User: What chemical problem does this site on the target, a lipoprotein, pose for a minibinder?

Target: MKKFCLLLLAFSVNTFANTDKWNGTYHYYSSEELPGGNVVTIEFILTLTPKKCEYSIAGFQVDKSYICKVKEKNNELYFFKVQSGEKLGKVIFKKGKYYLYSDEVLDSKDNLFFKDKQ

Starting design: PEELRELLADAERLVRDVDGGDFSRYKKREVRGIRNFARHALEYVEDDGLEVDPEPVAKFEKAVAKNRRLIDAQ

Computed backbone of the complex, before any changes:
Amino acid sequence: MKKFCLLLLAFSVNTFANTDKWNGTYHYYSSEELPGGNVVTIEFILTLTPKKCEYSIAGFQVDKSYICKVKEKNNELYFFKVQSGEKLGKVIFKKGKYYLYSDEVLDSKDNLFFKDKQ
Amino acid sequence: PEELRELLADAERLVRDVDGGDFSRYKKREVRGIRNFARHALEYVEDDGLEVDPEPVAKFEKAVAKNRRLIDAQ
Repeated sequence: MKKFCLLLLAFSVNTFANTDKWNGTYHYYSSEELPGGNVVTIEFILTLTPKKCEYSIAGFQVDKSYICKVKEKNNELYFFKVQSGEKLGKVIFKKGKYYLYSDEVLDSKDNLFFKDKQ
Repeated sequence: PEELRELLADAERLVRDVDGGDFSRYKKREVRGIRNFARHALEYVEDDGLEVDPEPVAKFEKAVAKNRRLIDAQ
């Protein structure tokens, strides 16, 4: 039988898997207290499939939607407006959790981004 | 987990009351956001064994209480 010619597993086959772990729909929920003590909520949704990136912001007096494109770097996913290339935000995966970072999200250090199951 | 279940139940009741009433689209989106937070947070804890920070939970509990008072005043 062959010795350890078998251990040529070092050939990288990881390139096809890195975007698959990001595919899905993500939800971040902000809760903001306005002057006077009223509390309002805004939902941030990122939808990623092999063919589509869509980022929407909806809630108290806001209803925005962008078609986006993504780039993975160093286990972080950056997403940008398709037309202008302007950065919309990034998603990081850390210790089994996803986190959203976007200019419109200022209320905490670690913004838990809930990924829908299947 | 009991806290998140209560939050979810309260938020689901808010959604039903708002949908059945004469409320703006913004109010409908708002209470759905609270319910959706509670649902995802509960799944994190119960299904995935993850922790959810207490600060967001407290904020959404406050949002439920405020909305409950507003709706009951109608």

Model: The site is a stretch of strands and loops where aromatic and aliphatic side chains lie among charged ones. A helical binder has to cover the greasy patches while leaving polar groups with partners or access to water. All structures here are predicted, and each verdict on binding is computed from them rather than measured.

User: The first trial puts Tyr26→Ile into helix 2 of the starting design. What happens?

Model: Predicted binding is essentially unchanged. The binder's tyrosine rests against target Gln61, whereas isoleucine only grazes target Gly59. That ring contact appears dispensable here, and the starting design remains the running best.

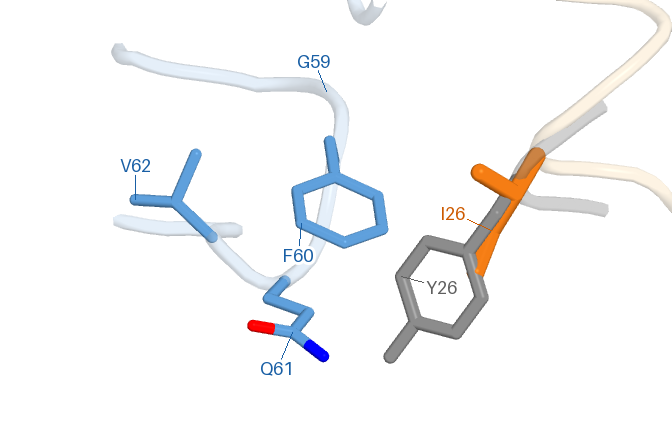
Tyr26→Ile near target Gly59 and Gln61, with the old side chain gray, the new one orange and target residues blue. These views use one predicted model apiece and draw its polar contacts as dashes; the text counts only contacts that most of the models share.

User: What about Phe37→Asn, in the same helix?

Model: It is expected to hurt, and is dropped. The binder's phenylalanine lies against target Tyr29 and Phe114. Asparagine cannot be placed reliably, so its contacts are unknown, but a small polar amide is probably a poor cover for aromatic rings.

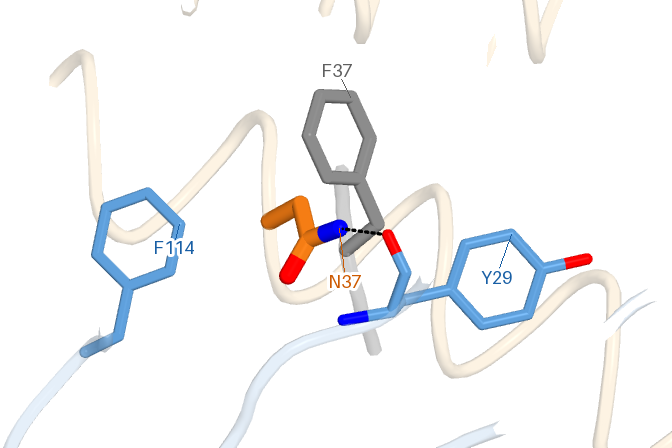
Phe37→Asn with target Tyr29 and Phe114.

User: And Phe37→Leu?

Model: This too gives a poorer predicted binder, so phenylalanine stays. Leucine's placement is also uncertain. Since it is hydrophobic, greasiness alone seems insufficient, and target Tyr29 and Phe114 may need a broad, flat ring.

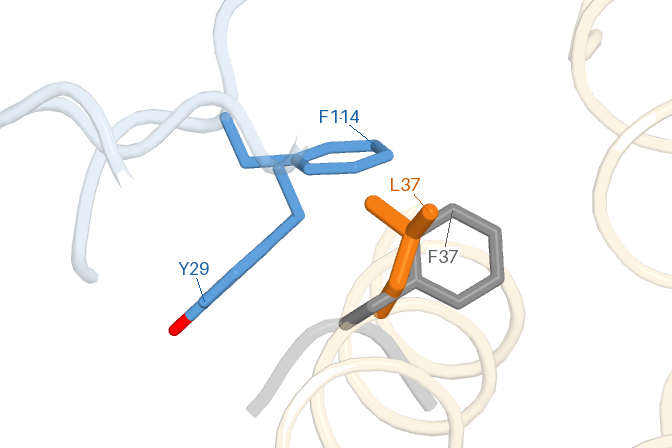
Phe37→Leu with target Tyr29 and Phe114.

User: How does Lys66→Arg fare in helix 3?

Model: It is expected neither to help nor to hurt. Lysine hydrogen-bonds to the backbone of target Gly37, while arginine leans on and hydrogen-bonds to target Asn38. Binder Arg29 also gains contact with target Ala58. One long, positive donor seems as good as the other, and lysine is kept.

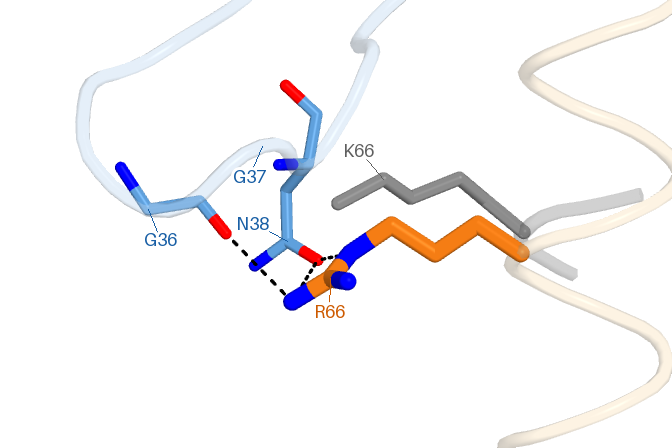
Lys66→Arg beside target Gly36, Gly37 and Asn38.

User: What does Glu30→Phe do in helix 2?

Model: The prediction stays about level. Glutamate touches target Thr41; phenylalanine spreads over target Val40, Thr41 and Phe60 and makes a backbone hydrogen bond to Thr41. Elsewhere, binder Tyr44 gains hydrogen bonds to the target backbone, and binder Glu55 pairs with target Lys109. The contacts do not explain why this brings no gain, and the substitution is set aside.

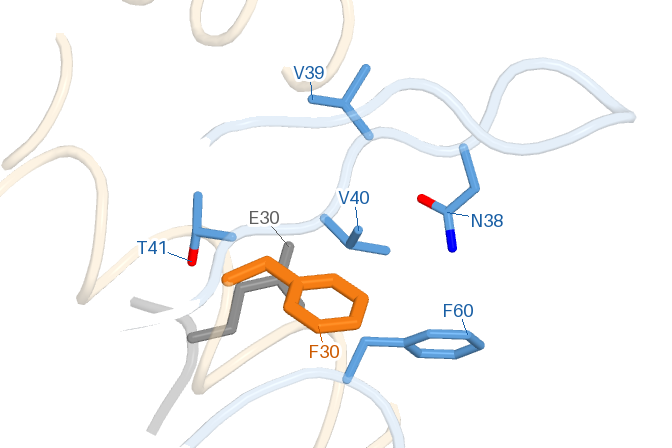
Glu30→Phe near target Val40, Thr41 and Phe60.

User: And the binder's Phe60→Tyr, in helix 3?

Model: The variant is a poorer predicted binder and is discarded. Phenylalanine sits against target Tyr29 and Ser31, but tyrosine has no dependable modelled position. Its added hydroxyl may lack room or a partner, though that is a guess.

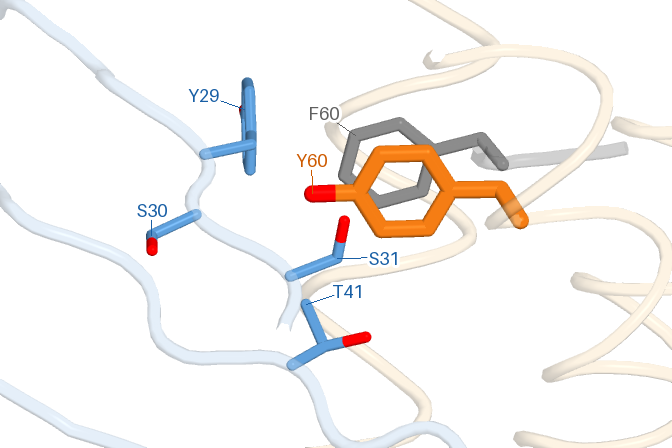
Binder Phe60→Tyr with target Tyr29, Ser30, Ser31 and Thr41.

User: What comes of Arg29→Tyr in the binder's helix 2?

Model: It makes no appreciable difference to predicted binding. Arginine's salt bridge with target Asp63 gives way to a ring lying on target Gly59. The exchange looks even, and the running best keeps arginine.

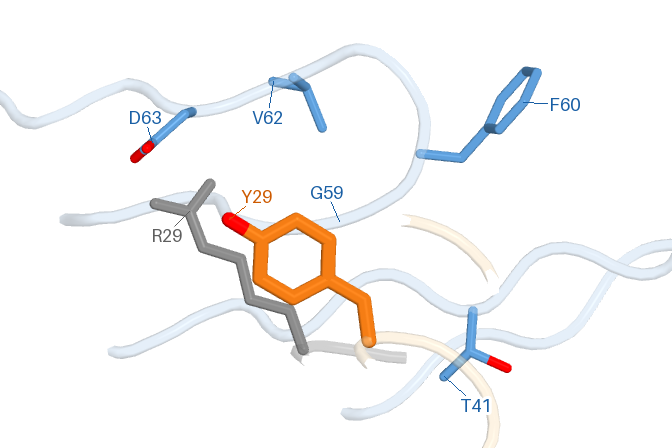
Binder Arg29→Tyr near target Gly59, Val62 and Asp63.

User: How about Lys59→Phe in helix 3?

Model: The design is predicted to bind about as well as before. Lysine only brushes target Ser31 and Asp107, while phenylalanine settles against target Ser31 and Glu32. Binder Arg29 also reaches target Gly59, and binder Glu55 pairs with target Lys109. A nonpolar ring may have little to gain on such a polar patch, and it is not retained.

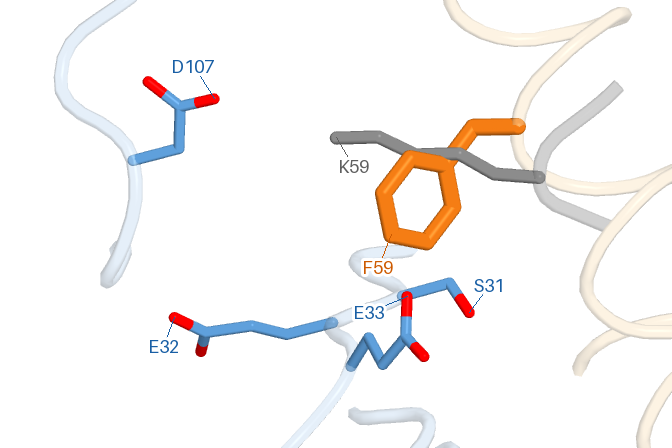
Lys59→Phe near target Ser31, Glu32 and Asp107.

User: What is the effect of Gly33→Ala, in helix 2?

Model: It is expected to help greatly, and this design becomes the running best. Glycine skims target Tyr29, and alanine lightly touches target Tyr29, Thr41 and Glu43. Nearby, binder Arg29 now rests against target Asp63, while binder Glu30 hydrogen-bonds to the backbone of target Thr41 and meets target Phe60. Alanine favors a helix much more than glycine does, so the methyl group plausibly steadies this segment and seats its neighbors better.

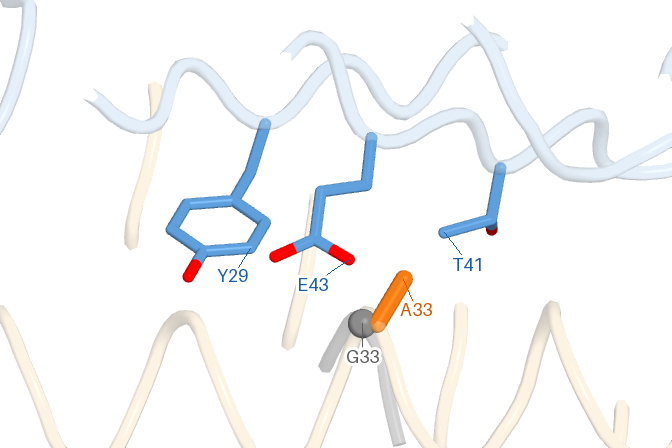
Gly33→Ala with target Tyr29, Thr41 and Glu43.

User: With Ala33 in place, what does Asn36→Gln do one turn along?

Model: It yields a far poorer predicted binder, so asparagine stays. Both amides lie against target Tyr29. With glutamine, however, binder Arg29 loses target Asp63, salt bridge included, and binder Glu30 loses its bond to the target Thr41 backbone, although binder Lys66 gains contact with target Gly37. The extra methylene may push the helix out of position.

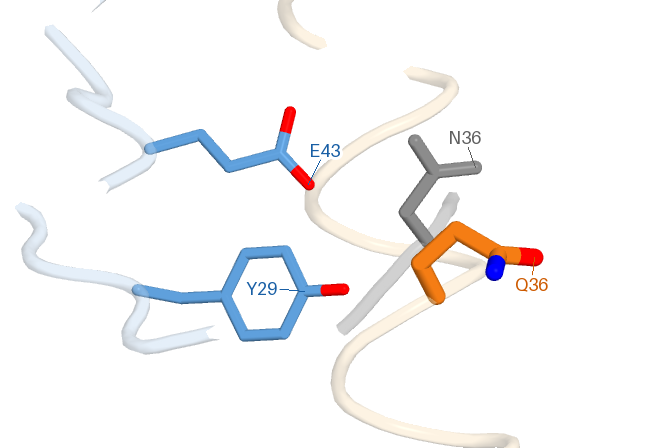
Asn36→Gln with target Tyr29 and Glu43.

User: And the binder's Arg29→Tyr on this running best?

Model: Now it is expected to help a great deal, and it joins Ala33 in a new running best. Arginine touches target Asp63 and forms a salt bridge with it. Tyrosine covers target Ala58, Gly59 and Asp63 and hydrogen-bonds to that aspartate. Binder Asn36 and His40 also gain hydrogen bonds, to target Glu43 and Asp116 respectively.

The same substitution is neutral with Gly33, so its predicted benefit depends on Ala33. Perhaps the steadier helix lets the ring lie over the small target residues while its hydroxyl reaches the carboxylate.

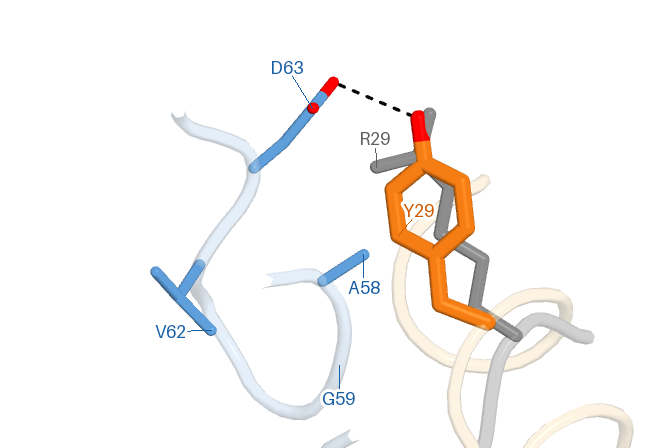
Binder Arg29→Tyr with target Ala58, Gly59 and Asp63.

User: What follows from Arg39→Glu, also in helix 2?

Model: Predicted binding hardly moves. Neither side chain keeps a lasting hold on the target, which probably explains why reversing the charge is tolerated. Binder Glu30 loses some contact with target Thr41, and binder Glu51 loses its backbone hydrogen bond to target Lys97, at no evident cost. Arginine stays.

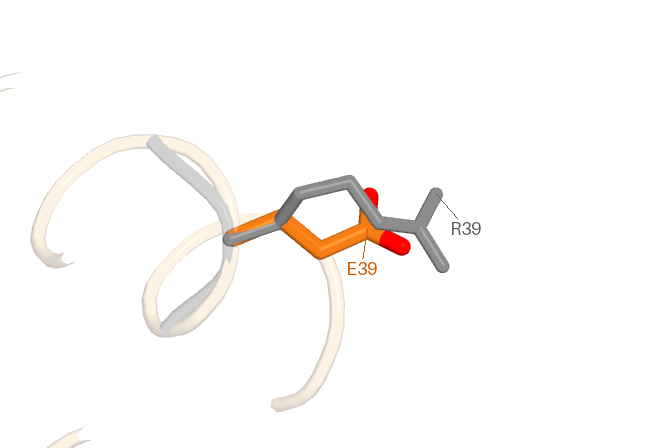
Arg39→Glu, with no target residue near enough to be drawn.

User: How does the binder's Phe60→His turn out?

Model: It is neither a better nor a poorer predicted binder, and phenylalanine is kept. In the running best, that ring contacts target Tyr29, Ser30, Ser31 and Thr41, while histidine retains Tyr29 and Ser31. Binder Lys59 gains contact with target Glu32, and binder Asn36 loses its bond to target Glu43. A compact ring seems adequate even when polar. Tyrosine's trouble may therefore be length, though it is tested on the starting design only.

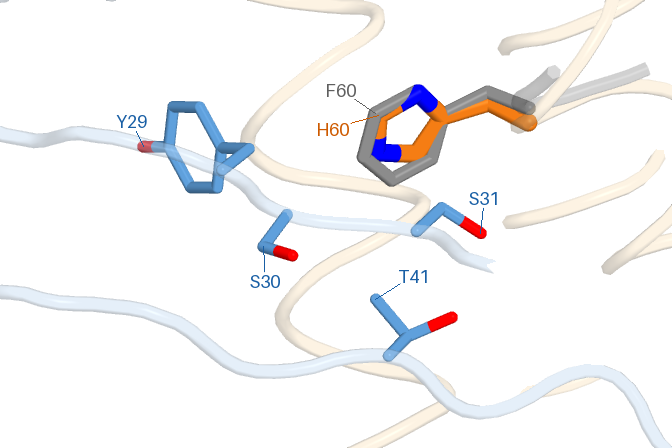
Binder Phe60→His with target Tyr29, Ser30, Ser31 and Thr41.

User: What about Phe37→Leu, now with Ala33 and the binder's Tyr29 present?

Model: It is expected to hurt badly and is rejected. Phenylalanine spans target Tyr29 and Phe114, but leucine reaches only Tyr29. Binder Tyr29 also slips off target Gly59, and the links from binder Glu51 to target Lys97 and binder Lys59 to target Glu32 disappear. New contacts from binder Ala33, Ala63 and Lys66 do not compensate. Taken with the earlier trials at this position, this suggests that bridging the target's aromatic rings anchors the helix.

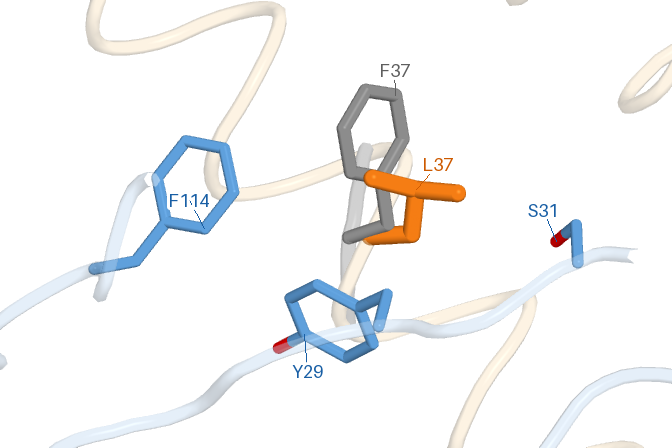
Phe37→Leu with target Tyr29, Ser31 and Phe114.

User: And Asn36→Trp?

Model: A much poorer predicted binder results, and asparagine remains. Tryptophan still touches target Tyr29 but lacks asparagine's hydrogen bond to target Glu43, and binder Glu51 lets go of target Lys97. Each of those bonds is lost harmlessly in other trials, so size is the likelier cause. That would also fit glutamine, which keeps the amide but is longer.

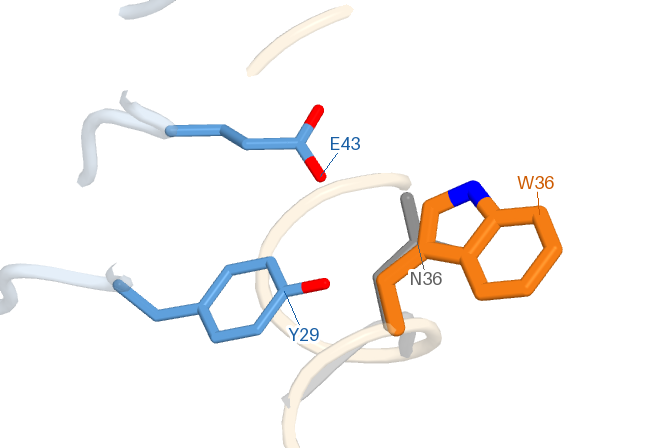
Asn36→Trp with target Tyr29 and Glu43.

User: What does Lys59→Asn do?

Model: It leaves predicted binding roughly where it is, and is not adopted. Here lysine lies against target Ser31, makes a backbone hydrogen bond to it and forms a salt bridge with target Glu32. Asparagine merely brushes target Ser31 and Val39. Binder Glu30 and Glu51 lose hydrogen bonds, while binder Ala33 settles against target Thr41 and Ile42, and binder Ala63 against target Val39. These changes may offset each other.

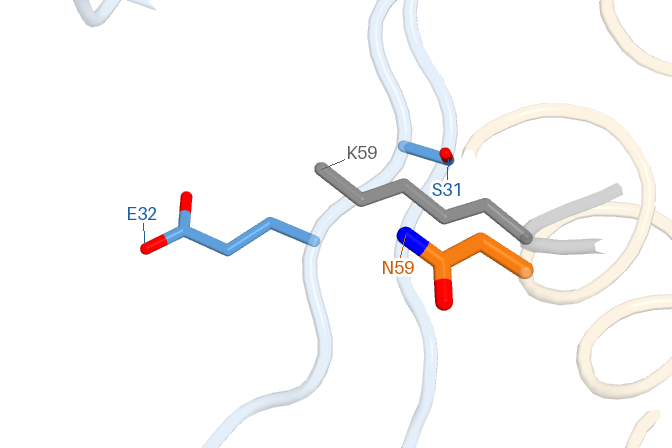
Lys59→Asn with target Ser31 and Glu32.

User: Which design is best overall?

Model: The one carrying Gly33→Ala/Arg29→Tyr. It is a far better predicted binder than the start, and its interface is modelled with confidence.

Final design: PEELRELLADAERLVRDVDGGDFSRYKKYEVRAIRNFARHALEYVEDDGLEVDPEPVAKFEKAVAKNRRLIDAQ

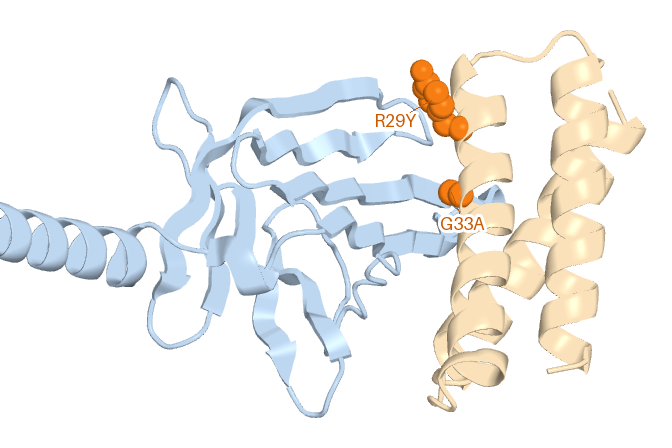
The whole final complex, with the target pale blue, the binder pale orange and the side chains that differ from the start as orange spheres.

User: So what does this target want from a binder?

Model: The predictions favor an interface built around helix 2. Binder position 37 calls for phenylalanine across target Tyr29 and Phe114, and position 36 for a short side chain, with asparagine able to reach target Glu43. Alanine is favored over glycine at 33. With it in place, tyrosine is favored at 29, covering target Ala58 and Gly59 and bonding to Asp63. In helix 3, position 60 suits a compact ring, phenylalanine or histidine, against target Tyr29 and Ser31.

Binder His40 and Tyr44 also meet target Phe114, and binder Asp47 and Asp48 pair with target Lys117, but no trial tests their importance. Binder positions 26, 30, 39, 59 and 66 tolerate the substitutions tried, without predicted gain.

The predictions argue against leucine or asparagine at 37, larger side chains such as glutamine or tryptophan at 36, and, on less certain structural grounds, tyrosine at 60. They favor a close fit around the target's aromatic patch over simply adding contacts at its edges.